# Nanobody mutations at the surface of CheB

The target is the chemotaxis-specific methylesterase CheB, or possibly one domain of it, from candidate division NC10 bacterium CSP1-5.

Target sequence: MKKIKILLANRPRMLREVVREIIEAQPDMEVVGEVPDPVELLVAVKDTVADAVILDLEDSEEPGLASHLLAGYPNLTIVGLAPNGKTAFVRPGRREIVDPTGANILSALRQASMSPCSSEEQVKKGESP

Starting nanobody (both chains are numbered sequentially): EVQLVESGGGLVQPGGSLRLSCAASGRTFGSYPMGWYRQAPGKGRELVAGIDSSGDPFGYADSVKGRFTISRDNAKNTLYLQMNSLRPEDTAVYYCAFAQRDDGDSFYSFKRYWGQGTLVTVSS

Computed backbone of the complex, before any changes:
Amino acid sequence: MKKIKILLANRPRMLREVVREIIEAQPDMEVVGEVPDPVELLVAVKDTVADAVILDLEDSEEPGLASHLLAGYPNLTIVGLAPNGKTAFVRPGRREIVDPTGANILSALRQASMSPCSSEEQVKKGESP
Amino acid sequence: EVQLVESGGGLVQPGGSLRLSCAASGRTFGSYPMGWYRQAPGKGRELVAGIDSSGDPFGYADSVKGRFTISRDNAKNTLYLQMNSLRPEDTAVYYCAFAQRDDGDSFYSFKRYWGQGTLVTVSS
């Protein structure tokens, strides 16, 4: 079974632990590291070949860490999650998760891994190998 | 082993400018992403700005965007932070750092190398 490989980069430890438990309960997902420091995260994304990163919403706003990661890893999915859990976005395409329950975050991760194209019309679609 | 030495801190009036430098002694750091961090009194250490090994900046803190610029000169083995329009809340000890993966792979871990810090005080 191919699993979605996820790095957790939220700085609040309690939030990160909640998110880890939600993901690790899923048979199609695995946490491959917890790396809240952005400098270390840059190394970790390269080393783990992660499919997705979950980080603090402030780090997903732009320009910043999220845009830098996407420039180097265009197929990476980034979920920005507010520390209070009330706001989340998915990148690329900056899609808001209006009610970021665990189920809605998981659904966004699954959907993004199946369709990495941006939301722009006429963006060239890469053919799947 | 890499040693990092920060310099350029000092006392400056609000609205002023400072340029921090971080030099590695004995070894180059050109293959590592790096960052400037700061720690204000009574607070934790926070990233101010990061830069990858190619010289591309990332991760500016919201409070410094548009005012601070991180850069590096790999030929001179030096990291810089240009700080403009300084404010009292920028008062902190500033550190440069880089990280590399430790040699273990059964548990993801990092070794981080820090400088000793340079104090920036912004006060009228």

Every structure and outcome here is computed by a prediction model; nothing was measured.

## The target's Asp37 to Val43 stretch

The binder's Pro33 rests on the target's Leu42 and Val43, and its Arg112 forms salt bridges with the target's Asp37 and Glu40. What does P33V+R112K do to binding?

Prediction: binding becomes stronger, and this variant becomes the running best. Val33 also reaches the target's Val39, while Lys112 keeps the salt bridges. Fuller hydrophobic cover may help, though neither mutation is tested alone.

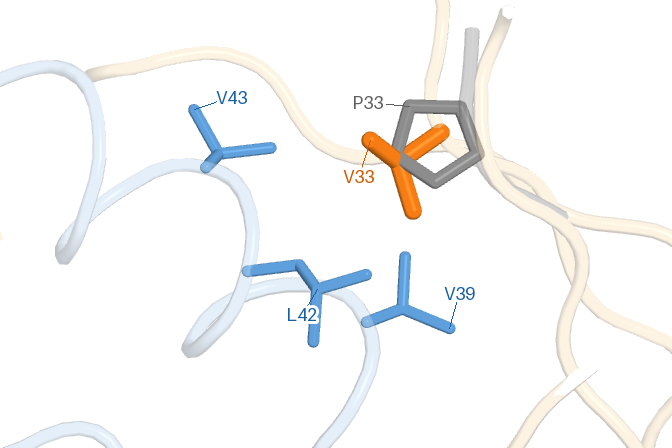
P33V beside the target's Val39, Leu42 and Val43, with the old side chain gray, the new one orange and target residues blue. Throughout, dashed lines are the polar contacts of just the one model drawn; a bond that most other predictions lack is treated as absent in the text.

The binder's Asp103 has no steady partner, and its Lys112 bridges the target's Asp37 and Glu40. Does D103S+K112R compromise binding relative to the running best?

Prediction: yes, it does. Ser103 stays free and Arg112 forms the same salt bridges, so the contacts leave the loss unexplained.

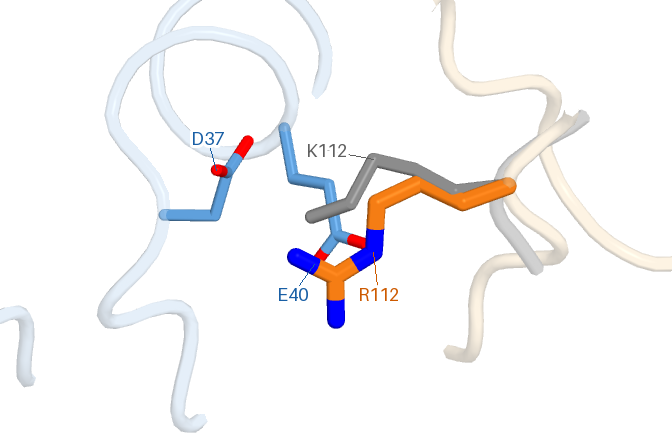
K112R beside the target's Asp37 and Glu40.

The binder's Val33 covers the target's Val39, Leu42 and Val43, and its Lys112 pairs with those acids. True or false: V33N+K112Y would cost some binding.

Prediction: true, and the loss is large. The model cannot place the binder reliably. Putting an amide against hydrophobic residues while removing a complementary charge plausibly undermines both sites.

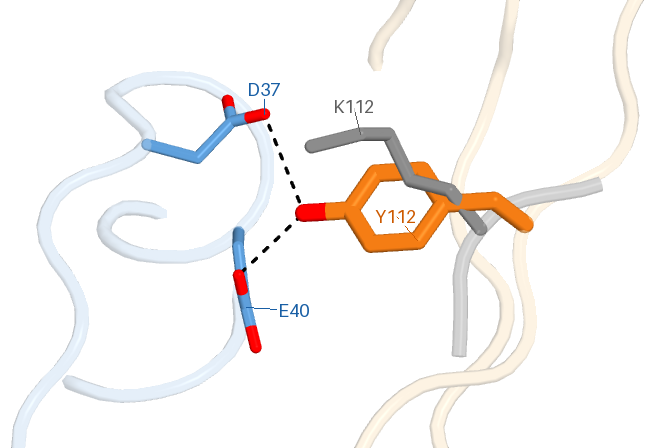
K112Y with the target's Asp37 and Glu40.

## The target's His68 and the wider CDR surface

The binder's Asp52 hydrogen-bonds to the target's His68, its Ala99 touches the target's Glu40, and its Phe107 lies on the target's Val32 and Gly33. Would D52N+A99S+F107Y strengthen the grip?

Prediction: no, it weakens the grip greatly. No trustworthy binding position emerges. Neutralizing Asp52 could disturb its pairing with histidine, but the mutations cannot be separated.

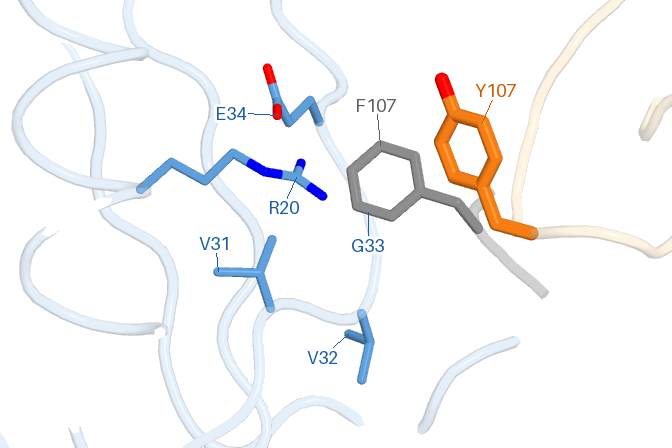
F107Y near the target's Arg20 and Val31 to Glu34.

The binder's Thr28 and Gly30 make no lasting contact, whereas its Lys112 pairs with the target's Asp37 and Glu40. True or false: T28I+G30S+K112Q would boost affinity.

Prediction: false; affinity falls sharply, leaving the binder's placement uncertain. Glutamine cannot form salt bridges, a likely cause, although the CDR1 mutations might also reshape their loop.

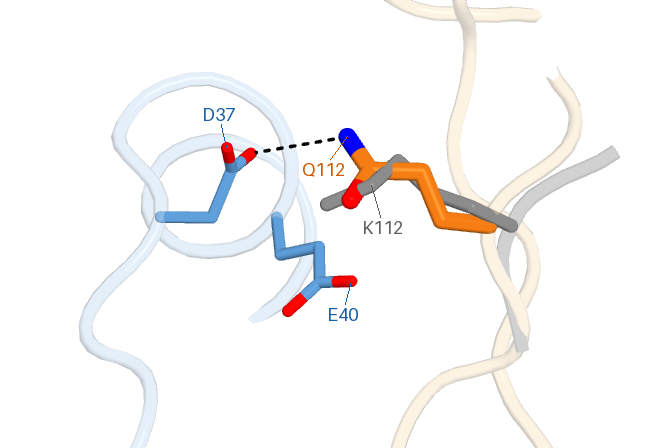
K112Q with the target's Asp37 and Glu40.

The binder's Pro57 grazes the target's His68. Its Phe58 covers the target's Pro38, Val39, Leu42 and His68, and its Phe110 covers the target's Val35, Glu40, Val43 and Ala44. Is P57L+F58T+F110P affinity-enhancing, affinity-reducing or neutral?

Prediction: strongly affinity-reducing. The model finds no convincing complex. Removing both rings probably sacrifices much hydrophobic surface, and moving prolines may alter the backbone.

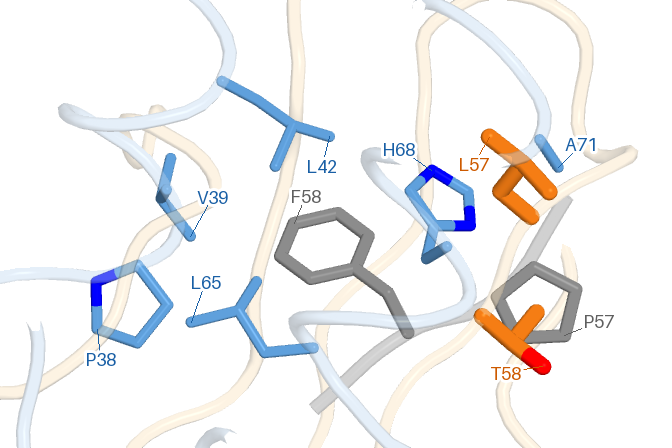
F58T and P57L, overlaid on the earlier pose, near the target's Pro38, Val39, Leu42 and His68.

## Binder positions 33 and 112 and the surrounding loops

The running best still has Val33 on the target's Val39, Leu42 and Val43, and Lys112 at the target's Asp37 and Glu40. What consequence does V33N+K112N have?

Prediction: binding becomes weaker. The binder shifts: its Asn33 hydrogen-bonds to the target's Glu40, its Asn112 only brushes the target's Asp37, and its framework Tyr37 loses hold of that aspartate. The new hydrogen bond apparently cannot repay the lost packing and charge pairing.

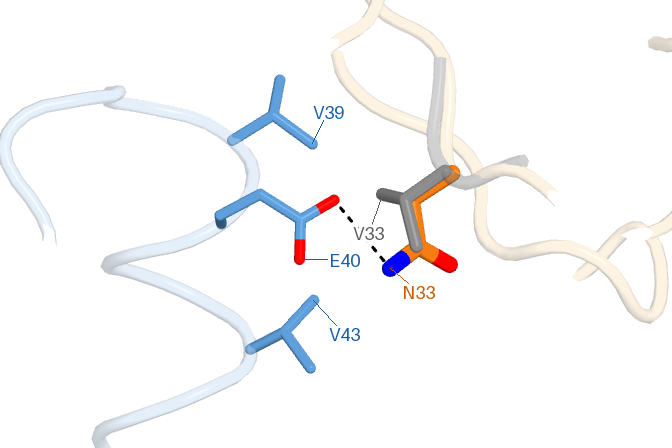
V33N, with the old binder overlaid on the new pose, beside the target's Val39, Glu40 and Val43.

The binder's Phe107 lies on the target's Val32 and Gly33, while its Lys112 holds the acidic pair. Does F107Y+K112F compromise binding?

Prediction: yes, it compromises it. The binder docks differently, with Phe112 against the target's Met14, Leu15, Val18 and Asn84, and Tyr107 without a steady partner. Losing the charge may release the binder from its original site.

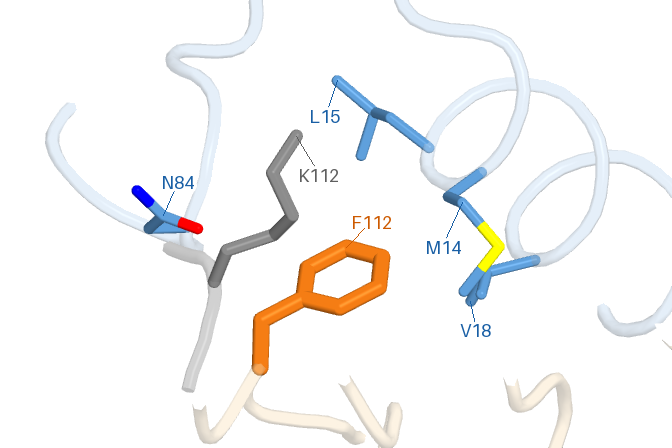
K112F, with the old binder overlaid on the new pose, beside the target's Met14, Leu15, Val18 and Asn84.

The binder's Val33 covers the target's Val39, Leu42 and Val43, its Ala99 meets the target's Glu40, and its Arg101 skims the target's Asp47. True or false: V33P+A99P+R101P would cost some binding.

Prediction: true, binding is lost. Yet Pro33 keeps the same partners, Pro99 adds the target's Val39, and Pro101 rests on the target's Val43. These contacts do not explain the decline; backbone strain is one possibility.

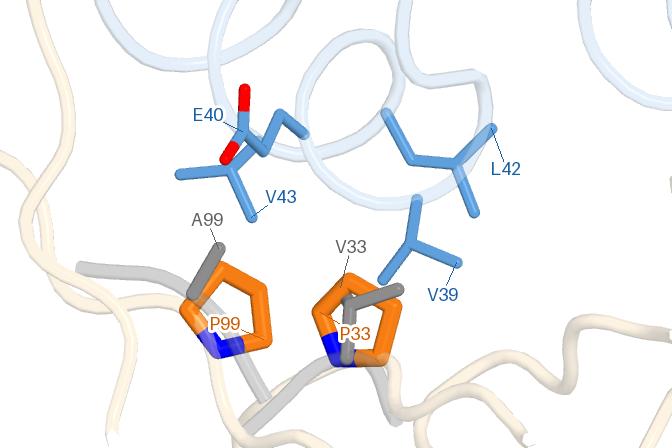
V33P and A99P beside the target's Val39, Glu40, Leu42 and Val43.

The binder's Val33 sits on that same hydrophobic patch, and its Pro57 lightly touches the target's His68. Would V33F+P57A strengthen the grip?

Prediction: no, the grip is far weaker, with no dependable docking. Phenylalanine may be too bulky where valine fits, or CDR2 may need its proline for shape.

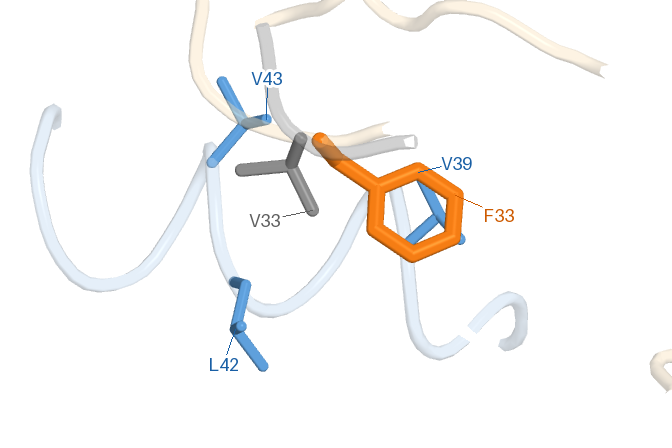
V33F, overlaid on the earlier pose, beside the target's Val39, Leu42 and Val43.

Again the binder's Phe107 starts on the target's Val32 and Gly33, and its Lys112 at the acidic pair. True or false: F107Y+K112Y would boost affinity.

Prediction: false; affinity drops steeply, and the binder's position is unresolved. As with V33N+K112Y, the missing positive charge is a reasonable suspect.

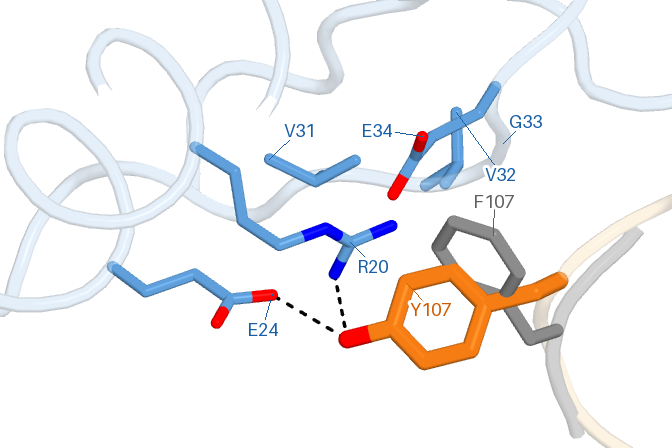
F107Y near the target's Arg20, Glu24 and Val31 to Glu34.

The binder's Asp52 hydrogen-bonds to the target's His68, and its Lys112 bridges the target's Asp37 and Glu40. Is D52S+K112Q affinity-enhancing, affinity-reducing or neutral?

Prediction: severely affinity-reducing. The binder adopts another pose, where Ser52 merely grazes the target's Glu17 and Glu21, and Gln112 the target's Met14. Those charged side chains probably helped to orient it.

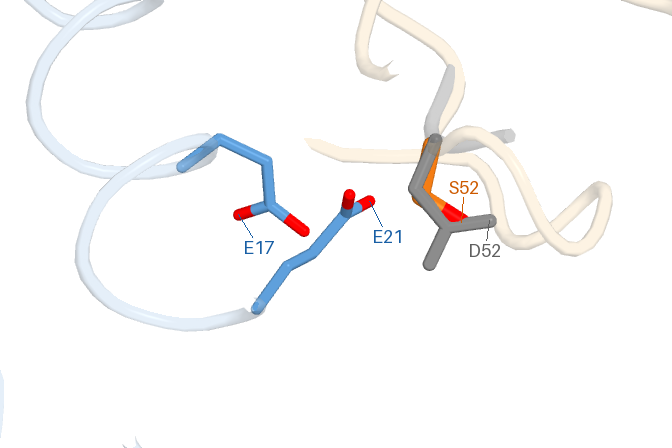
D52S, with the old binder overlaid on the new pose, near the target's Glu17 and Glu21.

## The CDR3 aromatic residues

The binder's Arg101 skims the target's Asp47, and its Phe107 lies on the target's Val32 and Gly33. What does R101P+F107Y do to binding?

Prediction: binding becomes stronger, making this the running best. Pro101 brushes the target's Val43. Tyr107 moves onto the target's Ala44, Asp47 and Thr48, hydrogen-bonding to Asp47 and, backbone to backbone, to Glu34. The binder's Tyr108, which began on that helical patch, now hydrogen-bonds to the backbone of the target's Val31. Both mutations appeared earlier in losing variants, so the benefit seems to depend on context, perhaps through this loop rearrangement.

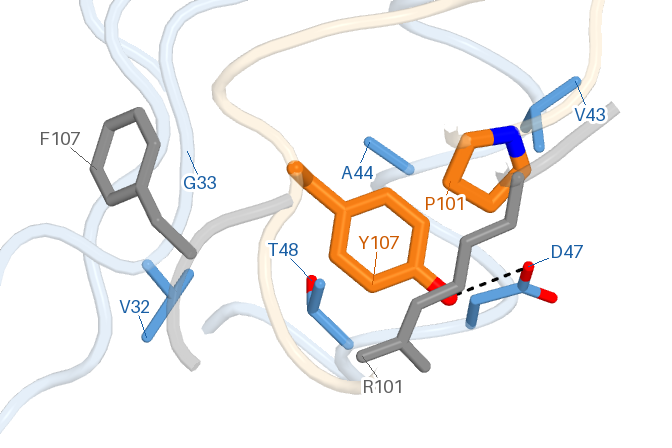
F107Y and R101P, with the old binder overlaid on the new pose, near the target's Val32, Gly33, Val43, Ala44, Asp47 and Thr48.

The binder's Gly59 has no steady contact. Its Tyr107 occupies the target's Ala44, Asp47 and Thr48, and its Tyr108 lies along the target's Val31, Gly33 and Glu34. Does G59Q+Y107F+Y108F compromise binding?

Prediction: no, it is an improvement and becomes the running best. Gln59 reaches the target's Pro38, and the rings trade places. Phe107 covers the target's Arg20, Val31, Val32 and Gly33. Phe108 covers the target's Val35, Val43, Ala44, Asp47 and Thr48, with a backbone hydrogen bond to Val32, while the binder's Phe110 gives up Val35 and Val43. The tyrosine hydroxyls appear dispensable in this arrangement, though no single mutation can claim the gain.

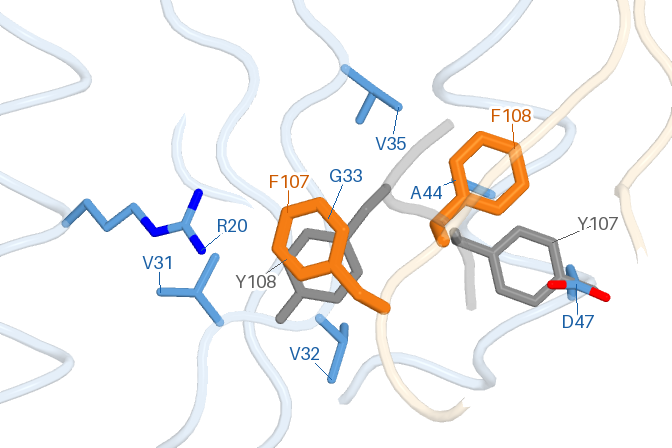
Y108F and Y107F, with the old binder overlaid on the new pose, near the target's Arg20, Val31 to Gly33, Val35, Ala44 and Asp47.

## CDR2 and CDR3 on the target's helical face

The binder's Pro57 grazes the target's His68, its Gln59 rests on the target's Pro38, and its Ala99 lightly meets the target's Glu40 and Val43. True or false: P57L+Q59H+A99S would cost some binding.

Prediction: true, a great deal. Leu57 gains the target's Leu42, His59 adds Leu65, and Ser99 hydrogen-bonds to Glu40. But the binder shifts, separating its Val33 from the target's Leu42 and breaking its Asp52 hydrogen bond to His68. The new contacts seem to displace more valuable ones.

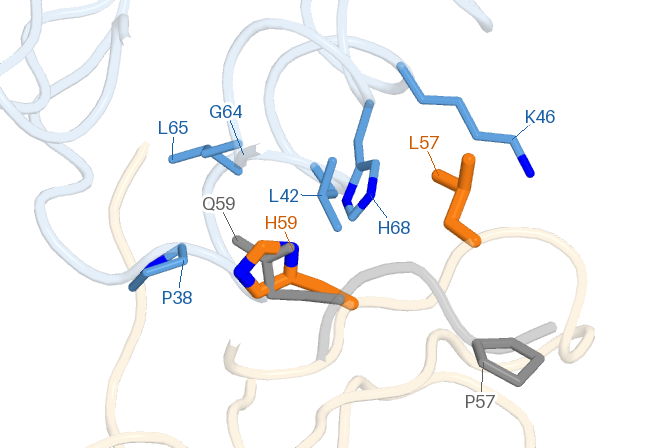
Q59H and P57L, with the old binder overlaid on the new pose, near the target's Pro38, Leu42, Leu65 and His68.

The binder's Asp102 has no lasting partner, and its Phe110 now touches only the target's Glu40. Would D102R+F110V strengthen the grip?

Prediction: no, binding stays roughly level, and the running best stands. Arg102 remains free and Val110 keeps the Glu40 contact. With the binder's Phe108 covering the nearby hydrophobic surface, a ring at 110 may be unnecessary.

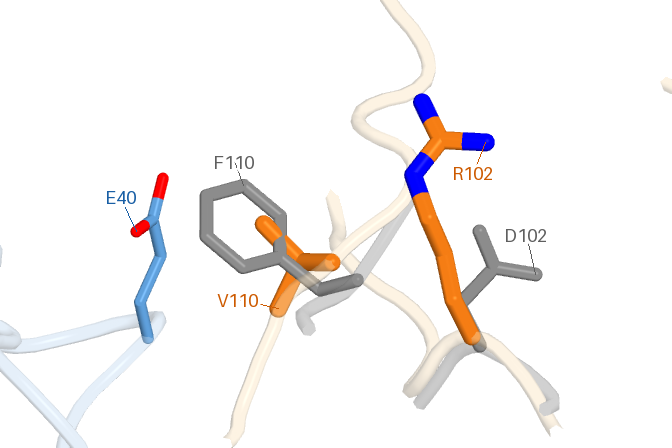
F110V and D102R, with the target's Glu40.

The binder's Gln59 meets the target's Pro38, its Phe108 spans the patch around the target's Val35 and Ala44, and its Lys112 holds the acidic pair. True or false: Q59R+F108V+K112R would boost affinity.

Prediction: false; affinity goes down. Arg59 forms a salt bridge with the target's Glu58 but approaches the like-charged Arg11, and Arg112 keeps its salt bridges. Val108 only brushes the target's Val32, and the binder's Phe110 takes over part of the vacated patch. Valine is probably too small here, though either arginine could contribute.

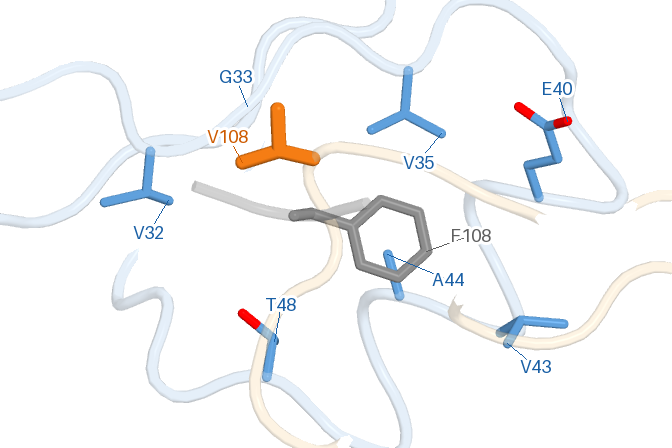
F108V near the target's Val32, Val35, Val43, Ala44 and Thr48.

The binder's Val33 lies on the target's Val39 and Leu42, and its Phe108 fills the patch around the target's Val35 and Ala44. Is V33N+F108Y affinity-enhancing, affinity-reducing or neutral?

Prediction: heavily affinity-reducing, with no credible placement. Earlier designs accommodated Tyr108, whereas every variant with Asn33 has lost ground, making the asparagine the likelier cause.

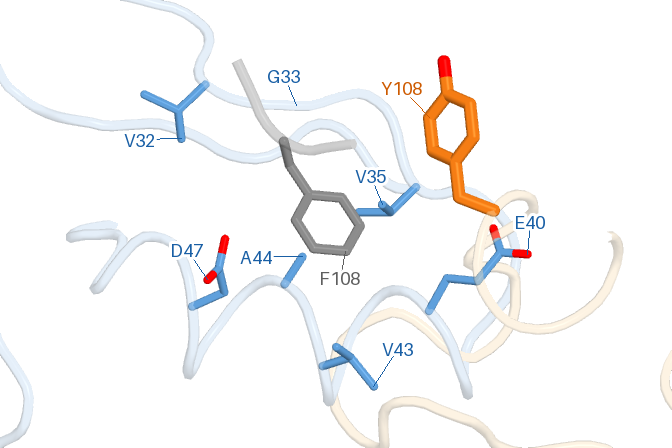
F108Y, overlaid on the earlier pose, near the target's Val32, Val35, Val43, Ala44 and Asp47.

## What this target wants from a binder

The overall best design carries P33V+G59Q+R101P+Y108F+R112K relative to the start. It is predicted to bind far better, with moderate confidence in the modelled interface.

Final sequence: EVQLVESGGGLVQPGGSLRLSCAASGRTFGSYVMGWYRQAPGKGRELVAGIDSSGDPFQYADSVKGRFTISRDNAKNTLYLQMNSLRPEDTAVYYCAFAQPDDGDSFFSFKKYWGQGTLVTVSS

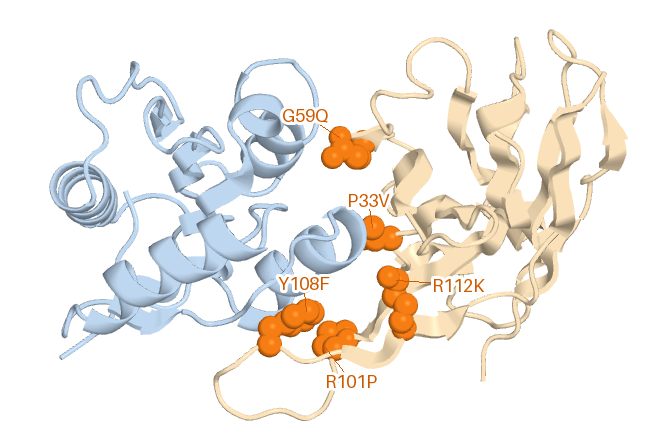
The final complex, with the target pale blue, the binder pale orange and side chains that differ from the start as orange spheres.

The predictions favor a positive charge at binder position 112, preferably lysine, facing the target's Asp37 and Glu40. They favor a compact hydrophobic residue such as valine at 33, against the target's Val39 and Leu42. In CDR3 they favor phenylalanines at 107, over the target's Arg20 and Val31 to Gly33, and at 108, over Val35 and the helix from Val43 to Thr48, together with proline at 101.

The best design also keeps the binder's Tyr37 at the target's Asp37, its Asp52 at His68, and its Leu47, Phe58 and Gln59 around Pro38. Binder positions 102 and 110 look tolerant in this arrangement.

The predictions argue against an uncharged residue at 112, asparagine or phenylalanine at 33, a small side chain at 108, and replacing the binder's Asp52, Pro57, Phe58 or Ala99. Because mutations always came in combination, each preference is an inference, best supported where it recurs, as at 33 and 112.